# A nanobody at a strand of a DUF2141 domain

The starting design is a 126-residue nanobody (VHH) that sits along a β-strand of its target, a DUF2141 domain-containing protein from Bacteria candidate phyla. Every structure and outcome here comes from computer prediction, and none has been measured in a laboratory. Residues are numbered sequentially along each chain, without an antibody numbering scheme.

Target sequence: MWLGGVLALLSAATAAPEPATARPETPSTIAVHVRGARSSRGELVVVLYGANPDDFLKKGRRLARERVPARTEAVTVRLAAPGPGLYAVAVYHDENGNRKFDRRWFGLPVEGFGVSNNPKVTLRAPSHAEAAFPVGRGLAVVEISLRY

Starting nanobody: EVQLVESGGGLVQPGGSLRLSCAASGRTSSIYILAWFRQAPGQEREFVAGIHPRLNLDLYADSVRGRFTNSRDNSKNTLYLQMNSLRAEDTAVYYCAADVSYGHVINLTADQFDYWGQGTLVTVSS

Predicted starting complex, target first:
């Protein structure tokens, strides 16, 4: 007669993590670091576009938009993307607060403007191909410099 | 050429706090991102928190935002991770990692990081 208490160490398997975030449908997060605003007037408007080049910089075709107070110091703005994929980001400085700069401009922008990858400024609007970047799971960091 | 040494891991109760340290040496001026990753058993390494030193930018995974805080001591080239309100799911080996590759876009995934420390174990358990 013996009392063999086999204490099963199955409790170690309880480390199956339930992430606090919504992992199955968790969007990828894009931290957009914006610098070069010339004034603290108005807002910075940060706009996310997907993989379709025909949607880029088009009214009504954005995936997400965030507005933050403008600052001359750098500002970080977080965008939720619907998952891994190809994206492009545009930022404009709505200095007068009229909120009418979400239309594409012909020629150079009147207000501060920038897109992901910081392509060289020309007389033409940047293309989707110039601004596009891949995003994986989790967090990506994108540095964008405004130009006026 | 970059060496990373972690310390500060240990056993802590749920709701407790712990501070990790990552001492960087070698060509530390080449670092674009210095980050903490963690790996639980059976899982891939996942990004936790990091800094972009040139941009003075702190980065956090959504799962730790508000609970974990970066800080650093520039005189010691040391990155700290203050971990508060710890939960069982925070149990993992925590790694310090450095990305020395320049880019306008950096995905914070393990395969983008060039240098790794040996890891420090954090166990959150009653």
């Amino acid at each position: 007669m013996w009392l063999g208490g086999v204490l099963a160490l199955l409790s170690a398997a309880t480390a199956a993590p339930e992430p606090a975030t919504a992992r199955p449908e968790t969007p990828s997060t894009i931290a957009v670091h914006v610098r070069g605003a010339r004034s603290s007037r108005g807002e910075l408007v940060v706009v996310l576009y997907g993989a379709n080049p025909d949607d880029f910089l088009k009214k009504g075709r954005r995936l997400a938009r965030e507005r933050v107070p403008a600052r001359t110091e750098a500002v970080t703005v977080r965008l939720a993307a619907p998952g891994p994929g190809l994206y492009a980001v545009a930022v404009y400085h709505d200095e007068n607060g009229n909120r009418k700069f979400d239309r594409r401009w012909f020629g150079l922008p009147v207000e501060g403007f920038g897109v992901s990858n910081n392509p060289k400024v020309t007389l033409r609007a940047p293309s989707h191909a110039e601004a596009a970047f891949p995003v994986g799971r989790g967090l990506a960091v994108v540095e964008i410099s405004l130009r006026y | 050429e970059v060496q990373l040494v972690e310390s500060g891991g240990g056993l802590v109760q749920p709701g407790g706090s712990l501070r990790l340290s990552c001492a960087a040496s070698g060509r530390t001026s080449s670092i674009y991102i210095l980050a903490w990753f963690r790996q639980a058993p059976g899982q891939e390494r996942e990004f936790v928190a990091g800094i972009h030193p040139r941009l003075n930018l702190d980065l956090y995974a959504d799962s730790v935002r508000g609970r974990f805080t970066n800080s650093r001591d520039n005189s010691k080239n040391t990155l700290y991770l203050q971990m508060n309100s710890l939960r069982a799911e925070d149990t993992a080996v925590y790694y310090c990692a450095a990305d020395v590759s320049y880019g306008h876009v950096i995905n914070l995934t393990a395969d983008q990081f060039d240098y790794w420390g040996q890891g420090t174990l954090v166990t959150v358990s009653s």

The binder's CDR3 pairs with the target like an added strand: H104, I106 and L108 form backbone-to-backbone hydrogen bonds with target E143, V141 and L139, respectively. Between them, binder V105 rests on target F133 and V142, while binder N107 hydrogen-bonds to the backbone of target P134 and G136 and leans on V135.

CDR2 supplies three leucines, with L55 on target H33 and E143, L57 on target H33 and T76, and L59 on target V141. From the framework, F47 covers target L139, D62 forms a salt bridge with target R78, and R65 lies against that same arginine despite their like charges.

## The CDR3 strand and its neighbours

The first variant, L108->N, is predicted to diminish binding. Binder L108 both pairs with the backbone of target L139 and packs against the side chains of L139 and V141. With asparagine, the nanobody has no reliable placement. The two residues are similar in size, so the likely problem is a polar amide on a hydrophobic surface. The starting design is kept.

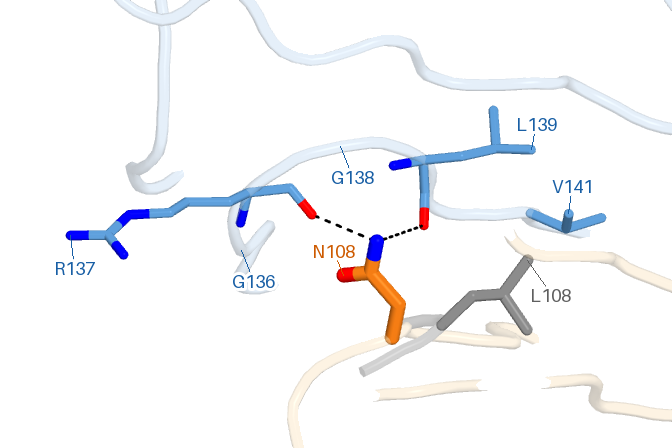
L108->N near target L139 and V141, with the old side chain in gray, the new one in orange and target residues in blue. Here and below, any dashes link polar atoms that lie close in one sampled model; the text goes by what most predictions agree on, which may be fewer bonds.

H104->S + I106->V is predicted to boost binding. Serine gives up the histidine's packing on target N117 and N118 and its hydrogen bond to N118, but retains the backbone bond to E143. Valine likewise retains the backbone bond to target V141. Smaller side chains may let the strands pair more comfortably, although neither edit can be credited alone. This variant becomes the best design so far.

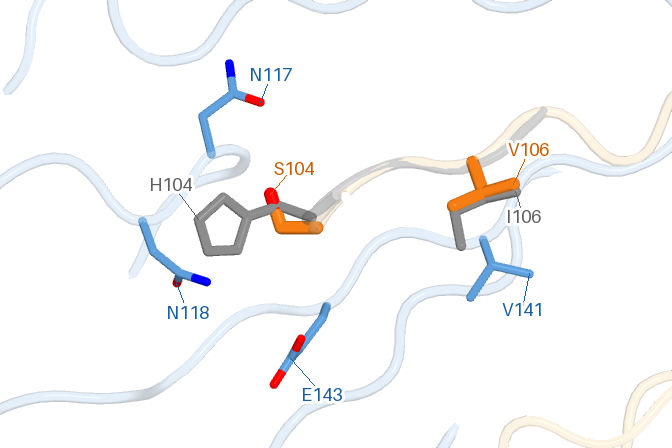
H104->S + I106->V beside target N117, N118, V141 and E143.

For L57->V + S104->L, the predicted effect is very harmful. In the best design so far, binder L57 touches target T76 and binder S104 pairs with target E143, whereas the variant's position is uncertain. Shortening the CDR2 side chain could weaken its packing, and leucine could be awkward beside the target's polar N117 and N118. Either or both may be responsible.

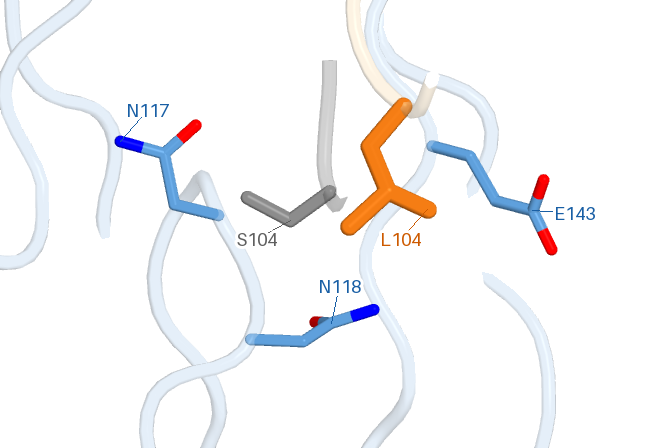
S104->L with target N117, N118 and E143.

L59->G is predicted to diminish binding sharply. Binder L59 now lies on target L139 and V141, the same pair that binder L108 covers. Glycine has no side chain to offer and makes the backbone more flexible, and no dependable binding arrangement emerges. This suggests that the hydrophobic patch needs cover from CDR2 as well as CDR3.

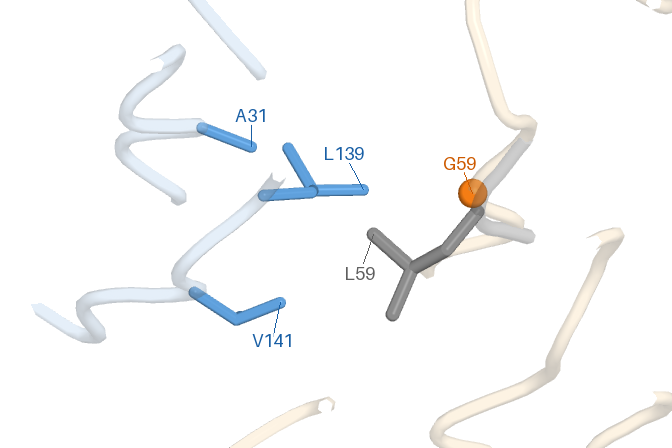
L59->G near target A31, L139 and V141, with the variant laid onto the earlier design's pose.

A large loss of binding is predicted for S104->P. Proline adds packing on target N117, and a backbone hydrogen bond to E143 is still present, so the contacts alone do not explain the loss. Proline restricts backbone angles and lacks an amide hydrogen, which may make it a poor fit in a paired strand.

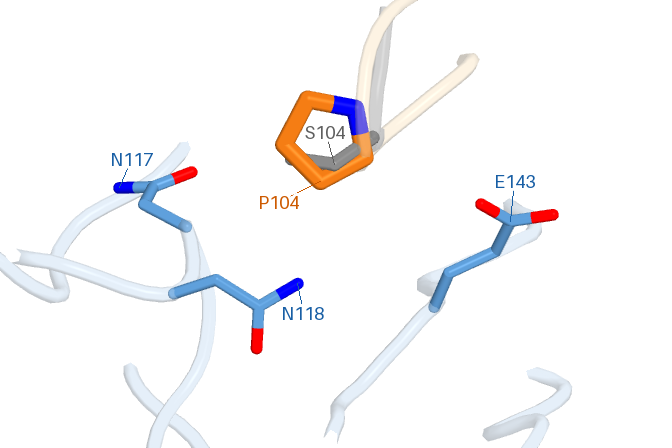
S104->P next to target N117, N118 and E143.

L59->K + N107->T is also predicted to be very harmful, and the variant finds no settled place on the target. Lysine puts a charge where leucine covers target L139 and V141. Threonine is shorter than asparagine and may not reach the backbone of target P134 and G136. Both explanations are plausible, and this variant cannot separate them.

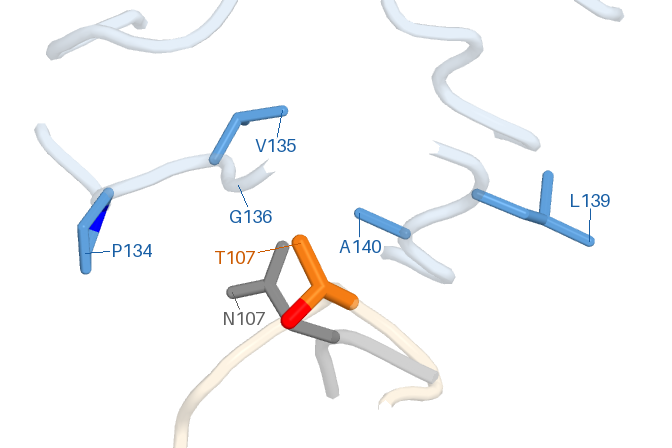
N107->T by target P134, V135 and G136, with the variant superimposed on the earlier design's pose.

With L59->R + T109->I, predicted binding falls steeply. Binder T109 only grazes target R137, while L59 sits on the hydrophobic L139 and V141. The variant cannot be placed with confidence. Arginine is the more natural suspect, since it brings a charge to that patch and target R78 is nearby, but the isoleucine may contribute too.

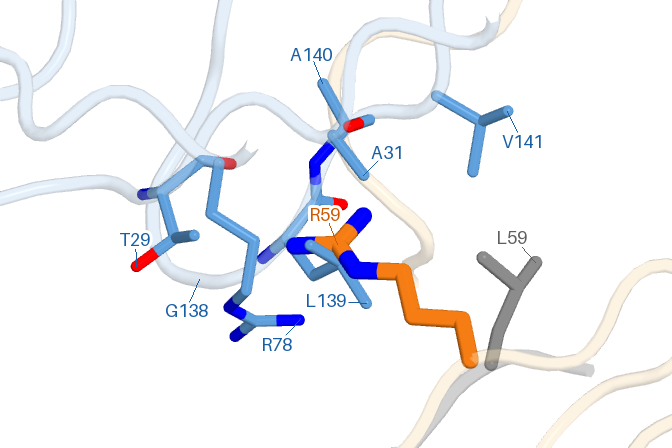
L59->R among target R78, L139 and V141, with the variant overlaid on the earlier design's pose.

L108->N, now made in the design carrying S104 and V106, is predicted to diminish binding greatly. Again, a well-defined leucine contact with target L139 and V141 gives way to an uncertain complex. Seeing this in two backgrounds strengthens the inference that the position needs a nonpolar side chain. The best design so far still carries only H104->S + I106->V.

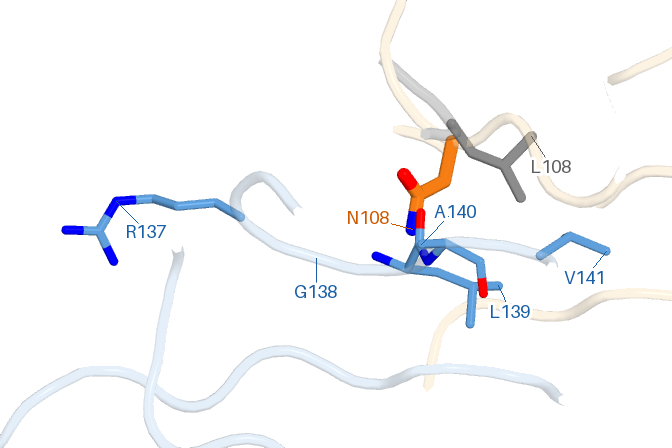
L108->N near target L139 and V141, with the variant laid onto the earlier design's pose.

## Along the CDR3 loop

D99->K is predicted to be helpful. Neither the aspartate nor the lysine at this binder position makes a lasting contact with the target, so contacts do not account for the gain. Reversing the charge might alter the shape of CDR3 or the binder's overall electrostatics. K99 is carried forward in the best design so far.

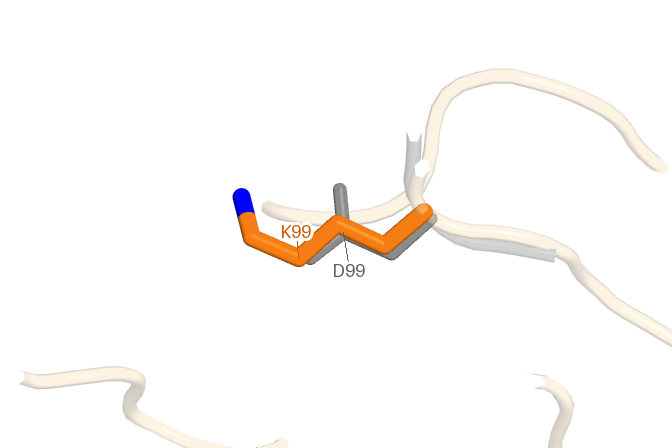
D99->K, with no target residue close enough to be drawn.

The pair S104->R + L108->I is predicted to do great harm to binding. Arginine packs on target N117, but the backbone bond to E143 disappears. Isoleucine keeps the leucine's backbone bond to target L139 and its packing on L139 and V141. The visible damage is therefore at binder position 104, although a cost from isoleucine's different branching cannot be excluded.

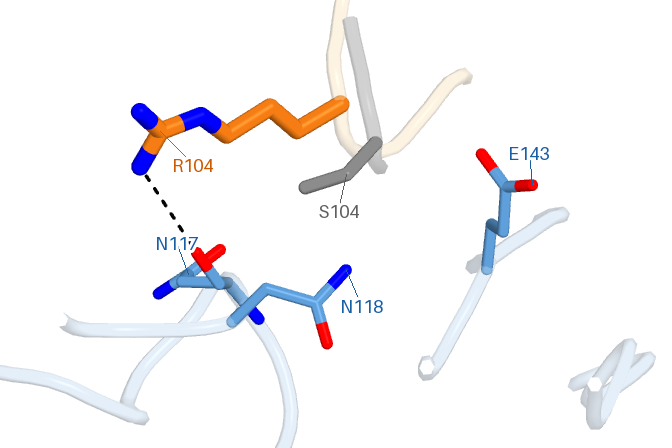
S104->R beside target N117, N118 and E143.

## CDR2, CDR3 and the surface around target E143

H52->K + R54->Y is predicted to diminish binding severely. Both original CDR2 residues merely brush target E143. In the variant the nanobody shifts: K52 packs on target Y148 and hydrogen-bonds to its backbone, while Y54 meets target F113, G114, V121 and P126. Meanwhile binder L55 leaves target H33 and E143, and binder L57 leaves T76. The new contacts apparently do not compensate for the arrangement they replace.

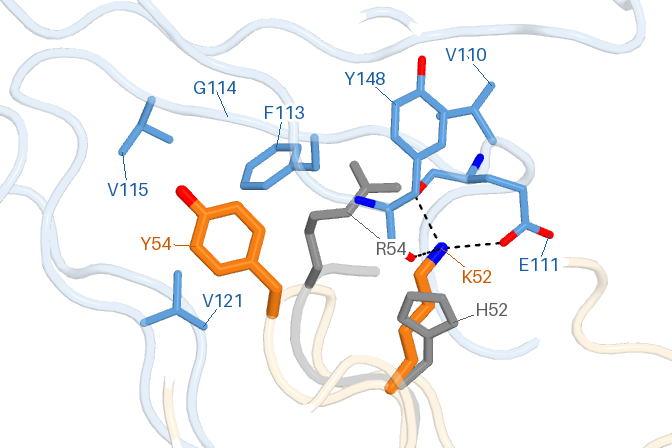
H52->K + R54->Y near target F113, G114, V121 and Y148, with the old binder laid onto the new pose.

V106->A is predicted to be harmless, leaving binding about the same. Alanine preserves the backbone bond to target V141. The nanobody moves, gaining a salt bridge from its E44 to target R137 and a hydrogen bond from its Y102 to target E143, without a net benefit. Binder position 106 seems to contribute mainly through its backbone, and V106 stays.

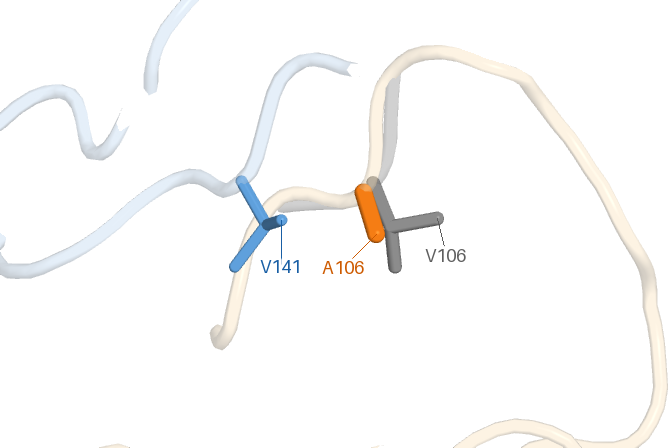
V106->A alongside target V141.

The predicted effect of L55->Y is harmful. Tyrosine packs on target H33 and E143, as leucine does, and adds a hydrogen bond to E143; binder Y102 also bonds to that glutamate. These contacts give no clear reason for the loss. The larger ring may fit less well, or the new bonds may not repay the cost of displacing water from the glutamate.

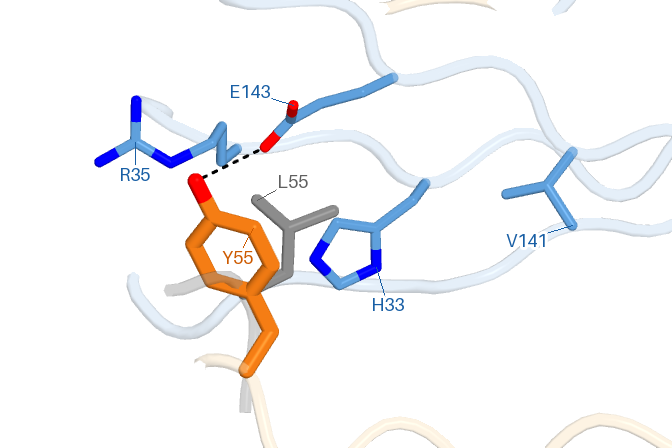
L55->Y near target H33, R35, V141 and E143.

N56->D is predicted to make no real difference to binding. This binder position has no consistent target contact as either asparagine or aspartate, which may be why it tolerates a charge. The bond from binder Y102 to target E143 appears once more, again without an accompanying gain, and N56 is retained.

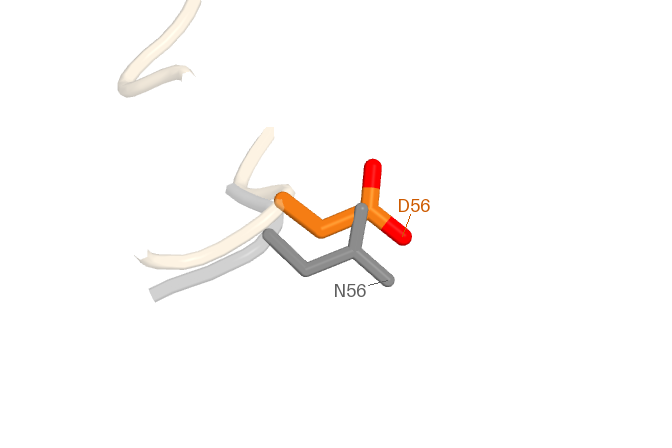
N56->D, with no target residue near enough to appear.

## The strand pairing at target L139 to E143

S104->P, this time alongside K99, is predicted to be very harmful. Where serine pairs with the backbone of target E143, the proline variant yields no trustworthy placement at all. The result agrees with the earlier proline variant and supports the idea that this end of the binder's strand cannot accommodate a constrained backbone.

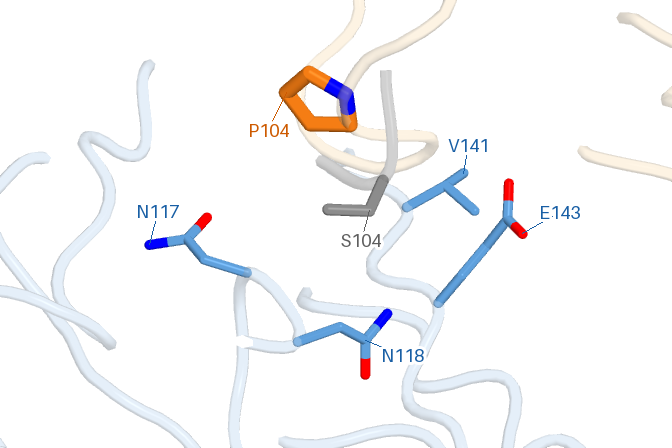
S104->P near target N117, N118 and E143, with the variant superimposed on the earlier design's pose.

L57->T + S104->Q is predicted to diminish binding substantially. Threonine still touches target T76, and glutamine keeps the backbone bond to E143 while adding packing on N117 and N118. No lost contact explains the result. Threonine is shorter and more polar than leucine, and glutamine is bulkier than serine, so either could worsen the fit.

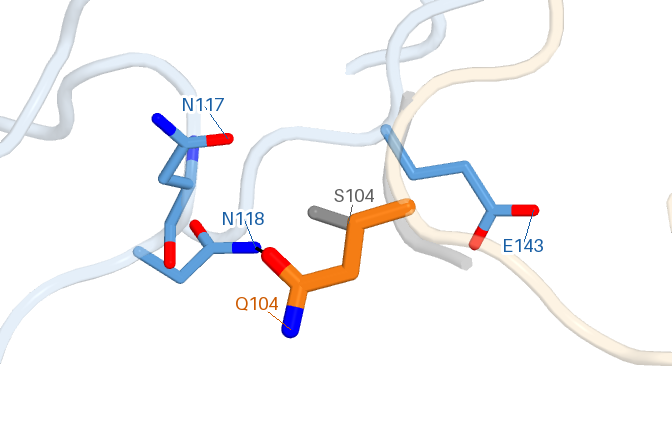
S104->Q against target N117, N118 and E143.

L108->M is predicted to boost binding. Methionine has the same contacts as leucine: a backbone bond to target L139 and packing on L139 and V141. Its flexible, unbranched side chain may mould itself more closely to this patch while keeping it nonpolar. The edit is carried forward.

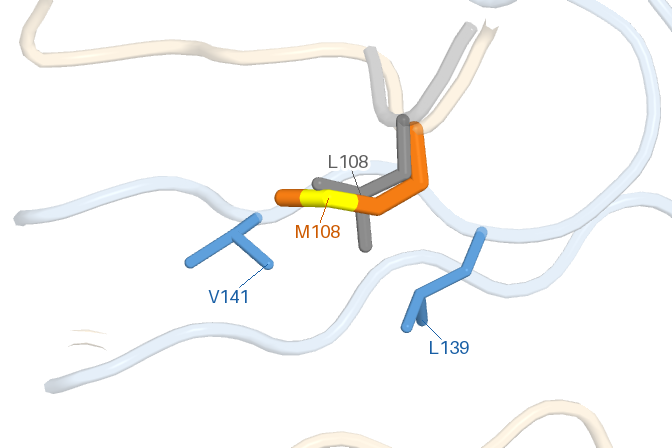
L108->M over target L139 and V141.

## The resulting complex

The best design overall combines D99->K + H104->S + I106->V + L108->M. It is predicted to bind far better than the starting design, and its interface is modelled with confidence.

Final nanobody: EVQLVESGGGLVQPGGSLRLSCAASGRTSSIYILAWFRQAPGQEREFVAGIHPRLNLDLYADSVRGRFTNSRDNSKNTLYLQMNSLRAEDTAVYYCAAKVSYGSVVNMTADQFDYWGQGTLVTVSS

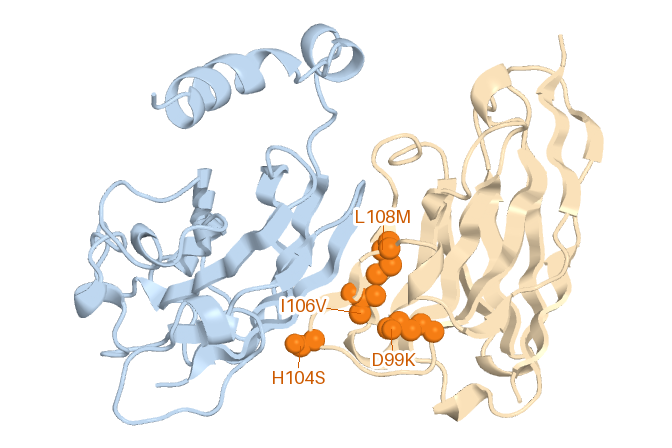
The whole final complex, with the target in pale blue, the binder in pale orange and the side chains that differ from the start as orange spheres.

## What the target wants

The predictions favor a CDR3 strand whose positions 104, 106 and 108 pair with the backbone of target E143, V141 and L139. At binder position 104 they favor the small serine. Proline is predicted to be harmful there, as is every variant that replaces serine with leucine, arginine or glutamine, though each of those carries a second edit. Position 106 accepts valine or alanine. Between these anchors, the best design keeps V105 on target F133 and V142, and N107 bonded to the backbone of target P134 and G136.

Target L139 and V141 call for hydrophobic cover, which the predictions place on binder M108 and L59, with F47 alongside. They argue against asparagine at 108 and glycine at 59 and, less directly, against a positive charge at 59.

Around this core, the favored design keeps binder L55 on target H33 and E143, L57 on target T76, and D62 bonded to target T29 and R78. It also has lysine at binder position 99, away from direct contact. Extra contacts with target N117, N118 or E143 are no guarantee of a gain, and the predictions favor preserving the strand pairing and its hydrophobic cover first.